# Mutating a minibinder against the ATP synthase epsilon chain

Target, the ATP synthase epsilon chain: MSALKVELVAADRKVWEGEAASVSARSIDGELGILPGHTPLLGVLVTGDVRIHTGGGTETVTIDSGFLSVDHDRVVIVADNVDAASLTSAQTA

Starting binder, 86 residues: SDDMRRMVVLMFMMYKILKKIKELKGIGKEELKKEFEKDAKELLELLKRNITPSTIEIFDQFFDILFEVYEEIAKDVYKKYKKIVQ

Folding the sequences together gives this model.
């Protein structure tokens, strides 16, 4: 049972970091879904939600545009105009 | 952690380069080439300090994108990239 190791960053500031079962985002080529074992990918993201599905629930970050890489279960997302208000521990039980 | 942070920095530089190419397509090939080569030099200097299997894989895919967008200029920068990682 592999997990993704995820880092989401805006303007060189870490917005979210942790392990996830999956990540979804909107790319210029359509909806993008990343699971453990995904082949290497570098994708261009468009305006929309980045959803990070963890054991504790789903973290949602709204972005204007960005870039996503996945390689060996490591996911890096860099983005412009990240709305981190939805991440601020509001979903912590 | 440190590896993820270094990847983030490289990814931001790659992203900014692609945005600039898209924004500046109308300014002429010579001017766009100069801007790209300046940014690419900075990107490659950062790579030199952060060579890992992961950064190499992402750079290979970045060059796949660049070859699709602007093949001629990507060739010159790609040669420099391969020299660094060999």
């Amino acid at each position: 049972m592999s997990a993704l190791k995820v880092e989401l960053v805006a303007a060189d500031r870490k917005v979210w970091e942790g392990e996830a079962a999956s990540v979804s985002a909107r790319s210029i080529d359509g909806e993008l879904g990343i699971l453990p074992g995904h082949t290497p990918l570098l994708g261009v993201l468009v305006t929309g939600d980045v959803r990070i599905h963890t054991g504790g629930g789903t973290e949602t970050v709204t972005i204007d545009s960005g870039f996503l890489s996945v390689d060996h279960d490591r996911v890096v997302i860099v983005a412009d105009n990240v709305d981190a208000a939805s991440l601020t521990s509001a979903q912590t039980a | 952690s440190d590896d993820m942070r270094r990847m983030v920095v490289l990814m931001f530089m790659m992203y900014k380069i692609l945005k600039k190419i898209k924004e500046l397509k109308g300014i002429g090939k010579e001017e766009l080439k100069k801007e790209f080569e300046k940014d690419a030099k900075e990107l490659l200097e950062l790579l030199k300090r952060n060579i890992t299997p992961s950064t190499i894989e992402i750079f290979d895919q970045f060059f796949d994108i660049l070859f699709e967008v602007y093949e001629e200029i990507a060739k010159d920068v790609y040669k420099k990239y391969k020299k660094i990682v060999q």

The site lay mostly on the target's β-strands, where V9, L42, F67, V76 and V78 formed a hydrophobic surface. Polar and charged target residues, including S65, D71, R74 and D80, lined its edges.

Binder helix 1 covered this surface with M4, V8, M11, F12, M14 and L18, while its Y15 hydrogen-bonded to target S65 and D80. Helix 3 added E57, I58, Q61 and I65 along target P40 to L42.

Every effect on binding described here, like every structure, came from computation and was not measured. Each variant was made from the baseline, meaning the best design up to that point.

## 1. S54N

S54N weakened predicted binding. The serine, on helix 3, had only grazed target D71, yet with asparagine the binder could not be placed reliably. So slight a contact did not explain the loss, and the starting design remained the baseline.

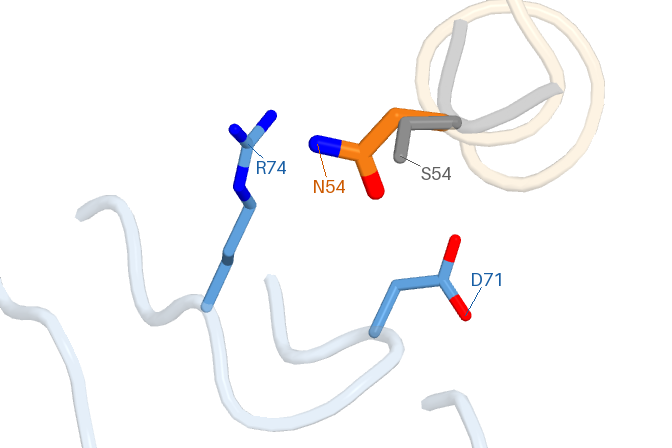
S54N laid onto the earlier design's pose near target D71 and R74, with the old side chain gray, the new one orange and target residues blue. In every panel, a dashed line is a polar contact in that particular model; only those that persist from model to model count as bonds in the text.

## 2. E57F

With E57F, predicted binding was essentially unchanged. The glutamate on helix 3 had rested against target P40, and phenylalanine reached both P40 and L41. Meanwhile, binder Q61 lost its hydrogen bond to the backbone of target L42, which may have offset the added packing. The mutation was not kept.

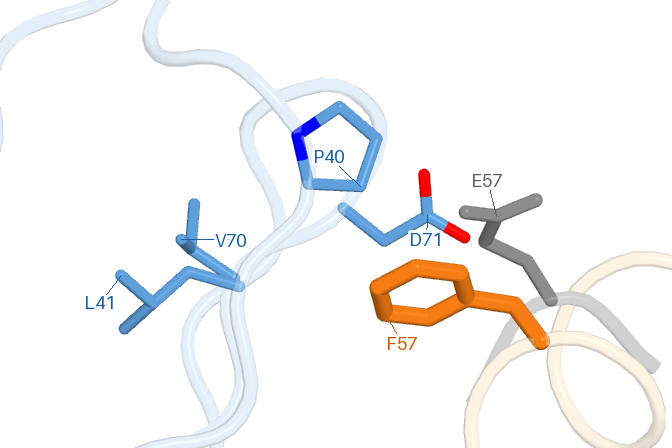
E57F with target P40, L41, V70 and D71.

## 3. M11E/Y15T

The modelled interface deteriorated sharply with M11E/Y15T. On helix 1, M11 had contacted target F67, L68, S69, V76 and V78, while Y15 had combined hydrogen bonds to S65 and D80 with packing along G66 and F67.

The variant had no dependable binding mode and was discarded. Burying a carboxylate against hydrophobic residues is costly, and threonine lacks tyrosine's reach, so either mutation or both could have been responsible.

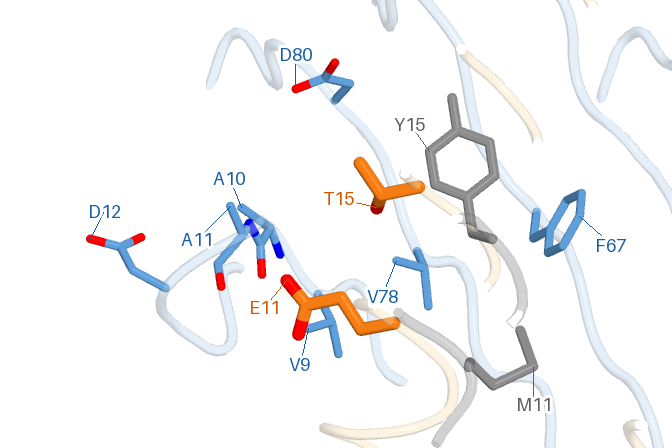
M11E/Y15T with target V9, A10, A11, D12, F67, V78 and D80.

## 4. M14R

M14R was expected to hurt binding badly and was dropped. The methionine on helix 1 had lain against target F67, and with arginine the binder's position became uncertain. A charged group probably fitted poorly among the nonpolar side chains gathered around that ring.

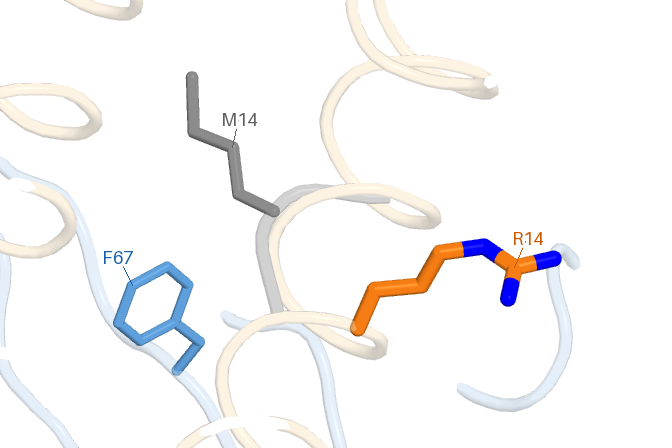
M14R superimposed on the earlier design's pose, beside target F67.

## 5. P53K

P53K made no appreciable difference to predicted binding. Neither residue at this helix 3 position held a lasting contact with the target. Binder E57 now sat close to target D71, a pairing of like charges, though without an evident net cost. The baseline stayed as it was.

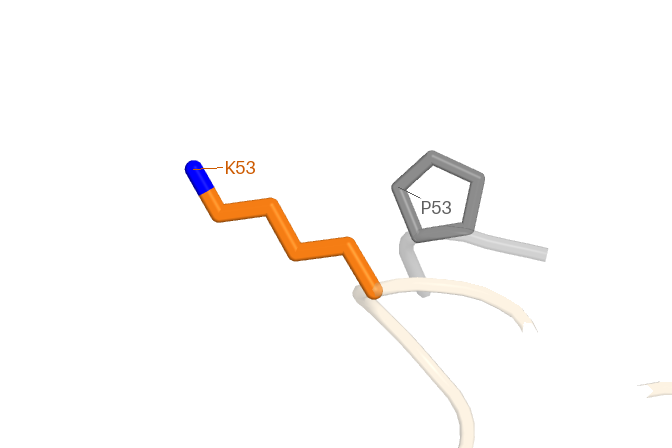
P53K, with no target residue close enough to draw.

## 6. M13L/E57R

Predicted binding was stronger with M13L/E57R. Position 13 on helix 1 had no consistent target contact before or after. At position 57, where glutamate had leaned on target P40, arginine lay against D71, formed a salt bridge with it and hydrogen-bonded to H72. Binder Q61 lost its hydrogen bond to the target L42 backbone.

A positive charge beside the acidic loop residue was the likelier source of the gain, although this variant alone could not separate the mutations. Both entered the baseline.

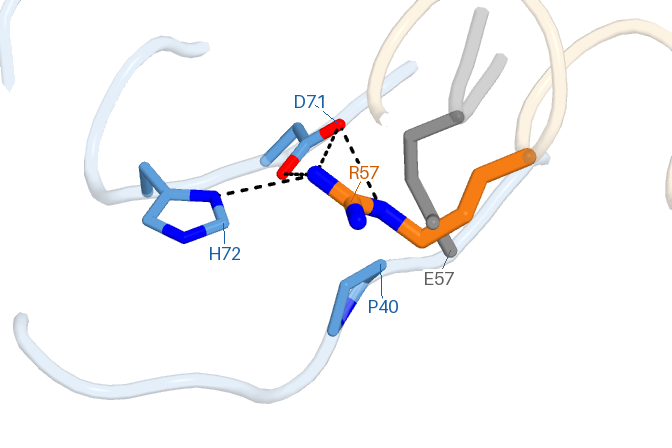
E57R with target P40, D71 and H72.

## 7. T52S/R57Q

The modelled interface deteriorated under T52S/R57Q. Binder position 52, in a loop, made no steady contact as either residue. Glutamine at 57 gave up the interactions with target D71 and H72 and settled against P40, while binder Q61 regained its bond to the target L42 backbone. Losing the salt bridge plausibly outweighed that recovery, though T52S could have contributed. Neither mutation was kept.

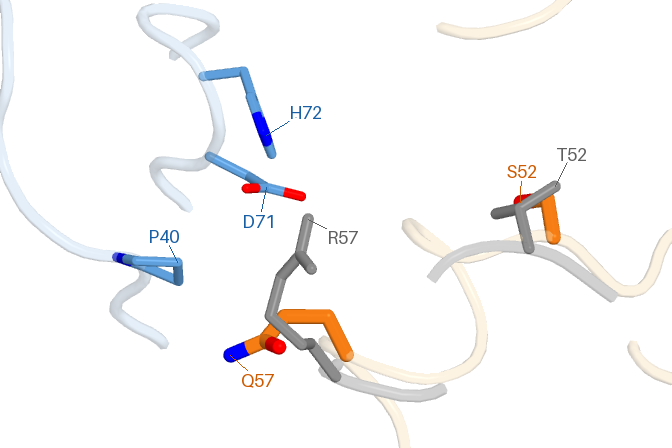
T52S/R57Q with target P40, D71 and H72.

## 8. M11R

M11R made predicted binding far weaker. Methionine had nestled among target F67, V76 and V78 in the middle of the site, and the arginine variant gave no trustworthy complex. This patch probably could not accommodate a bulky, charged side chain, so the baseline kept methionine.

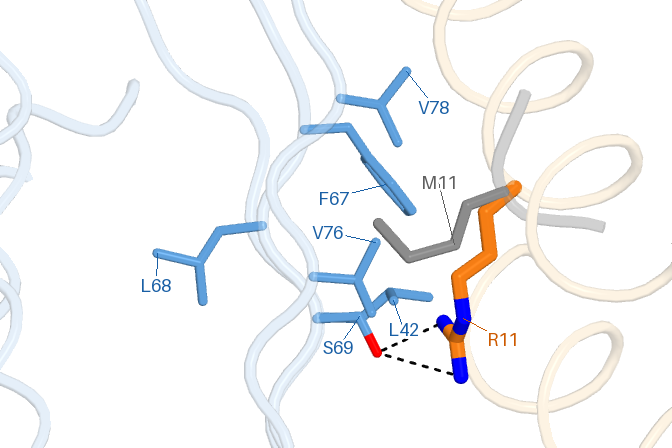
M11R with target L42, F67, L68, S69, V76 and V78.

## 9. K19R

Predicted binding held about level with K19R. Lysine and arginine each formed a salt bridge from helix 1 to target D80, suggesting that either positive side chain served at this edge. Lysine was retained.

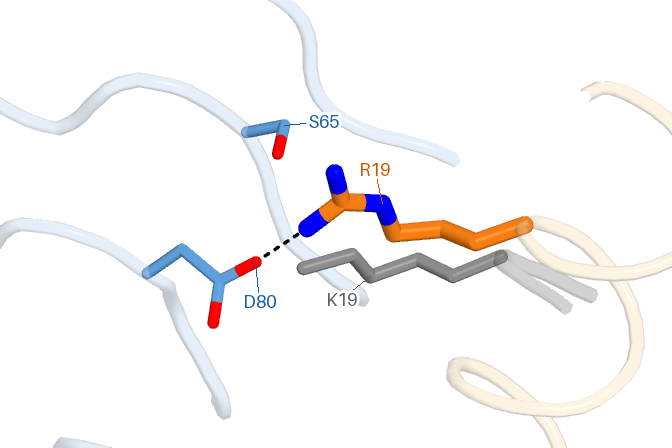
K19R with target S65 and D80.

## 10. M11N/I58V

M11N/I58V was expected to hurt severely. Binder M11 had covered the central hydrophobic patch and I58, on helix 3, had touched target L42, but after the change no reliable arrangement emerged. Asparagine's polar amide probably suited the patch poorly, and the shorter valine may have loosened packing on L42. Their shares of the loss were unknown, and both were dropped.

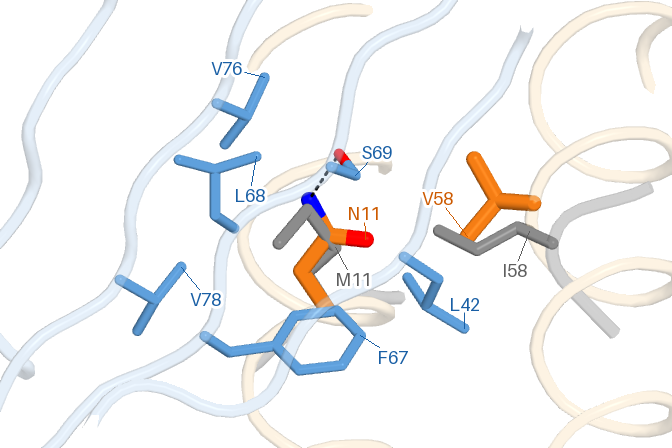
M11N/I58V with target L42, F67, L68, S69, V76 and V78.

## 11. I73V

I73V left the modelled interface much as it was. This helix 4 position had no persistent contact with the target as either isoleucine or valine, consistent with the neutral result. It was not carried forward.

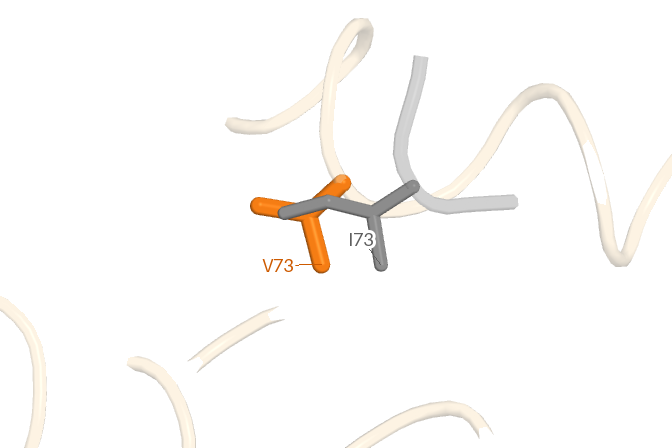
I73V, with no target residue near enough to show.

## 12. S54N

On the M13L/E57R baseline, S54N gave much weaker predicted binding. As before, serine had only brushed target D71, and asparagine left the binder without a well-defined placement. The larger side chain may have crowded that edge of the site, but the contacts did not establish a cause. Serine stayed.

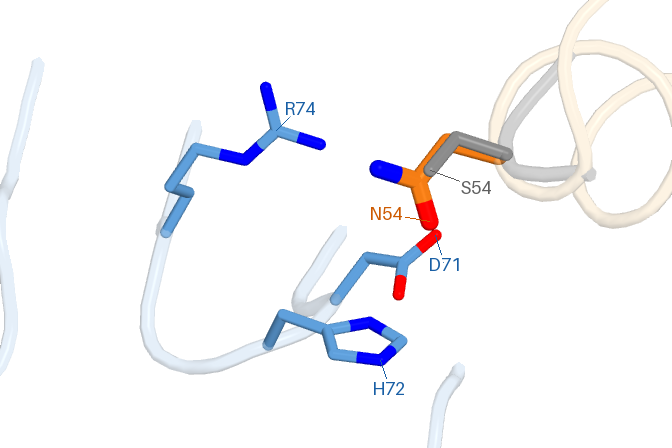
S54N laid onto the earlier design's pose, with target D71, H72 and R74.

## 13. M7R

The modelled interface improved with M7R. Methionine at this helix 1 position had made no sustained target contact. Arginine hydrogen-bonded to the backbone of target D71 and R74 and lay against D71 and V76, while binder I65 picked up a contact with target V44.

Arginine's long chain can run along a nonpolar surface while its tip donates hydrogen bonds to backbone carbonyls, which probably suited this border of the hydrophobic patch. M7R joined the baseline.

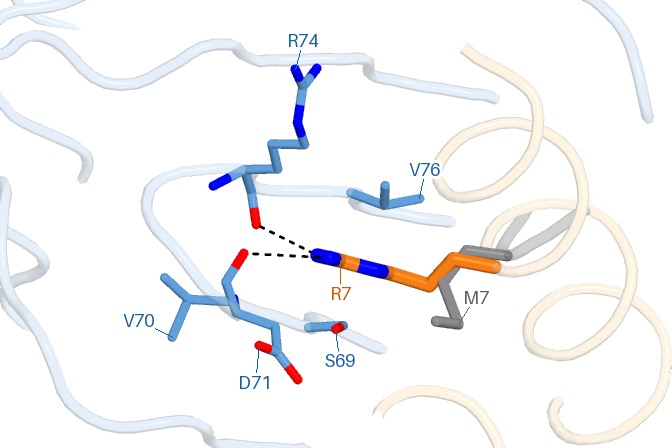
M7R with target S69, V70, D71, R74 and V76.

## 14. R57I

Predicted binding was weaker after R57I. In this baseline, arginine both touched target P40 and formed a salt bridge with D71. Isoleucine preserved only the P40 contact, suggesting that hydrophobic packing could not replace the charge pair. The mutation was rejected.

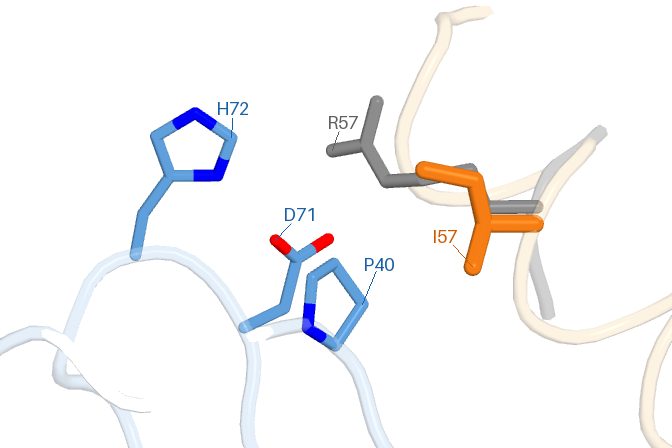
R57I with target P40, D71 and H72.

## 15. M11V

M11V was expected to help and became part of the baseline. Valine kept methionine's contacts with target F67, S69, V76 and V78, losing the one with L68. Elsewhere, binder D3 gained a salt bridge to target R74, and binder I65 lost contact with target F67.

Unlike the glutamate, arginine and asparagine tried here, valine kept the position nonpolar. Its compact shape may also have let helix 1 settle more favorably on the strands, so hydrophobic character seemed to matter more than length.

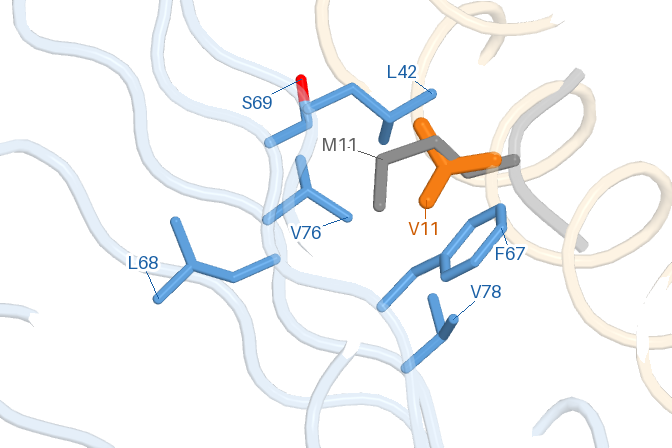
M11V with target L42, F67, L68, S69, V76 and V78.

## 16. R57E

Restoring the original glutamate with R57E weakened predicted binding. The contact with target P40 survived, but the salt bridge from position 57 to D71 did not. Target D71 instead formed a salt bridge with binder R7 and a hydrogen bond with binder S54. R7 lost its bond to the target R74 backbone, and binder Q61 recovered its bond to the target L42 backbone.

These rearrangements apparently fell short of compensating. Because L13 was untouched, this variant isolated the advantage of arginine over glutamate at 57, and R57 stayed.

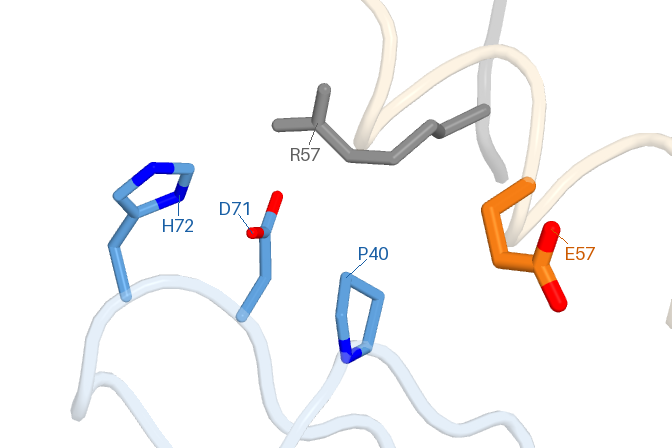
R57E with target P40, D71 and H72.

## 17. F62M

With F62M, the modelled interface deteriorated greatly. The phenylalanine on helix 3 had met target F67, and the methionine variant could not be positioned with confidence. A rigid aromatic ring may have been needed to pack against F67 or to brace the binder's own helices. Phenylalanine was retained.

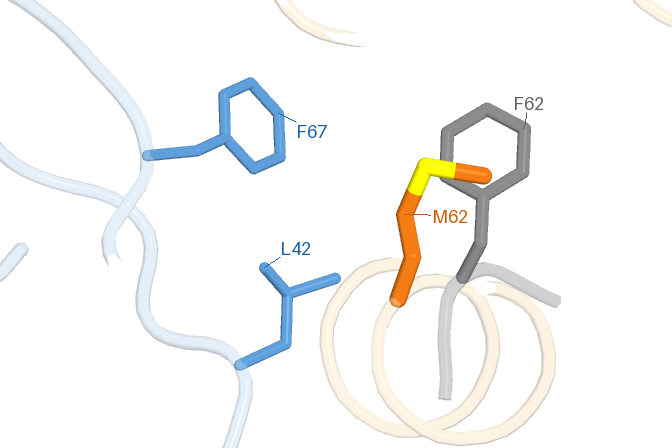
F62M with target L42 and F67.

## The final design and what the predictions favored

The best design carried M7R/M11V/M13L/E57R. Its predicted binding was far stronger than that of the starting binder, and its interface was modelled with confidence.

Final sequence: SDDMRRRVVLVFLMYKILKKIKELKGIGKEELKKEFEKDAKELLELLKRNITPSTIRIFDQFFDILFEVYEEIAKDVYKKYKKIVQ

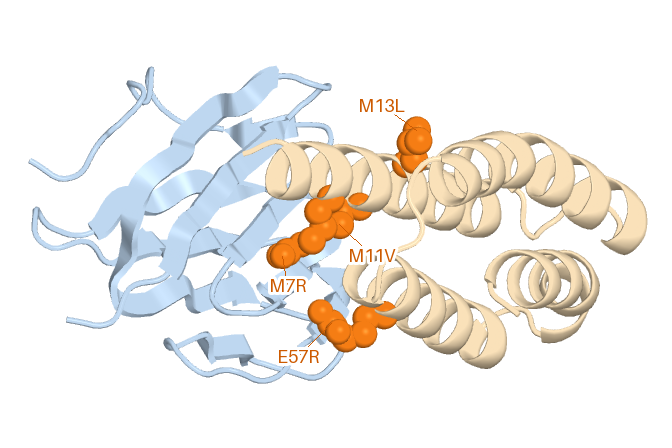
The whole final complex, with the target pale blue, the binder pale orange and side chains that differ from the start as orange spheres.

The predictions favored a nonpolar center over target F67, V76 and V78. Valine did best among the residues tried at binder position 11, with M14, L18 and the aromatic F62 surrounding target F67. Binder M4, V8, F12, Q61 and I65 extended the packing, and Y15 hydrogen-bonded to target S65, although none of these flanking residues was tested alone.

At the rim, the predictions favored long, positive side chains. Binder R57 paired with target D71, and R7 hydrogen-bonded to target S69 and the backbone of D71 and R74. Target D80 formed salt bridges with binder K16 and K19, and arginine served about equally at 19. The basic target R74 took an acidic partner, binder D3.

The changes to avoid, by these predictions, were charged or polar residues at binder position 11, arginine at 14, methionine in place of the ring at 62, a neutral or acidic residue at 57, and asparagine in place of the small serine at 54.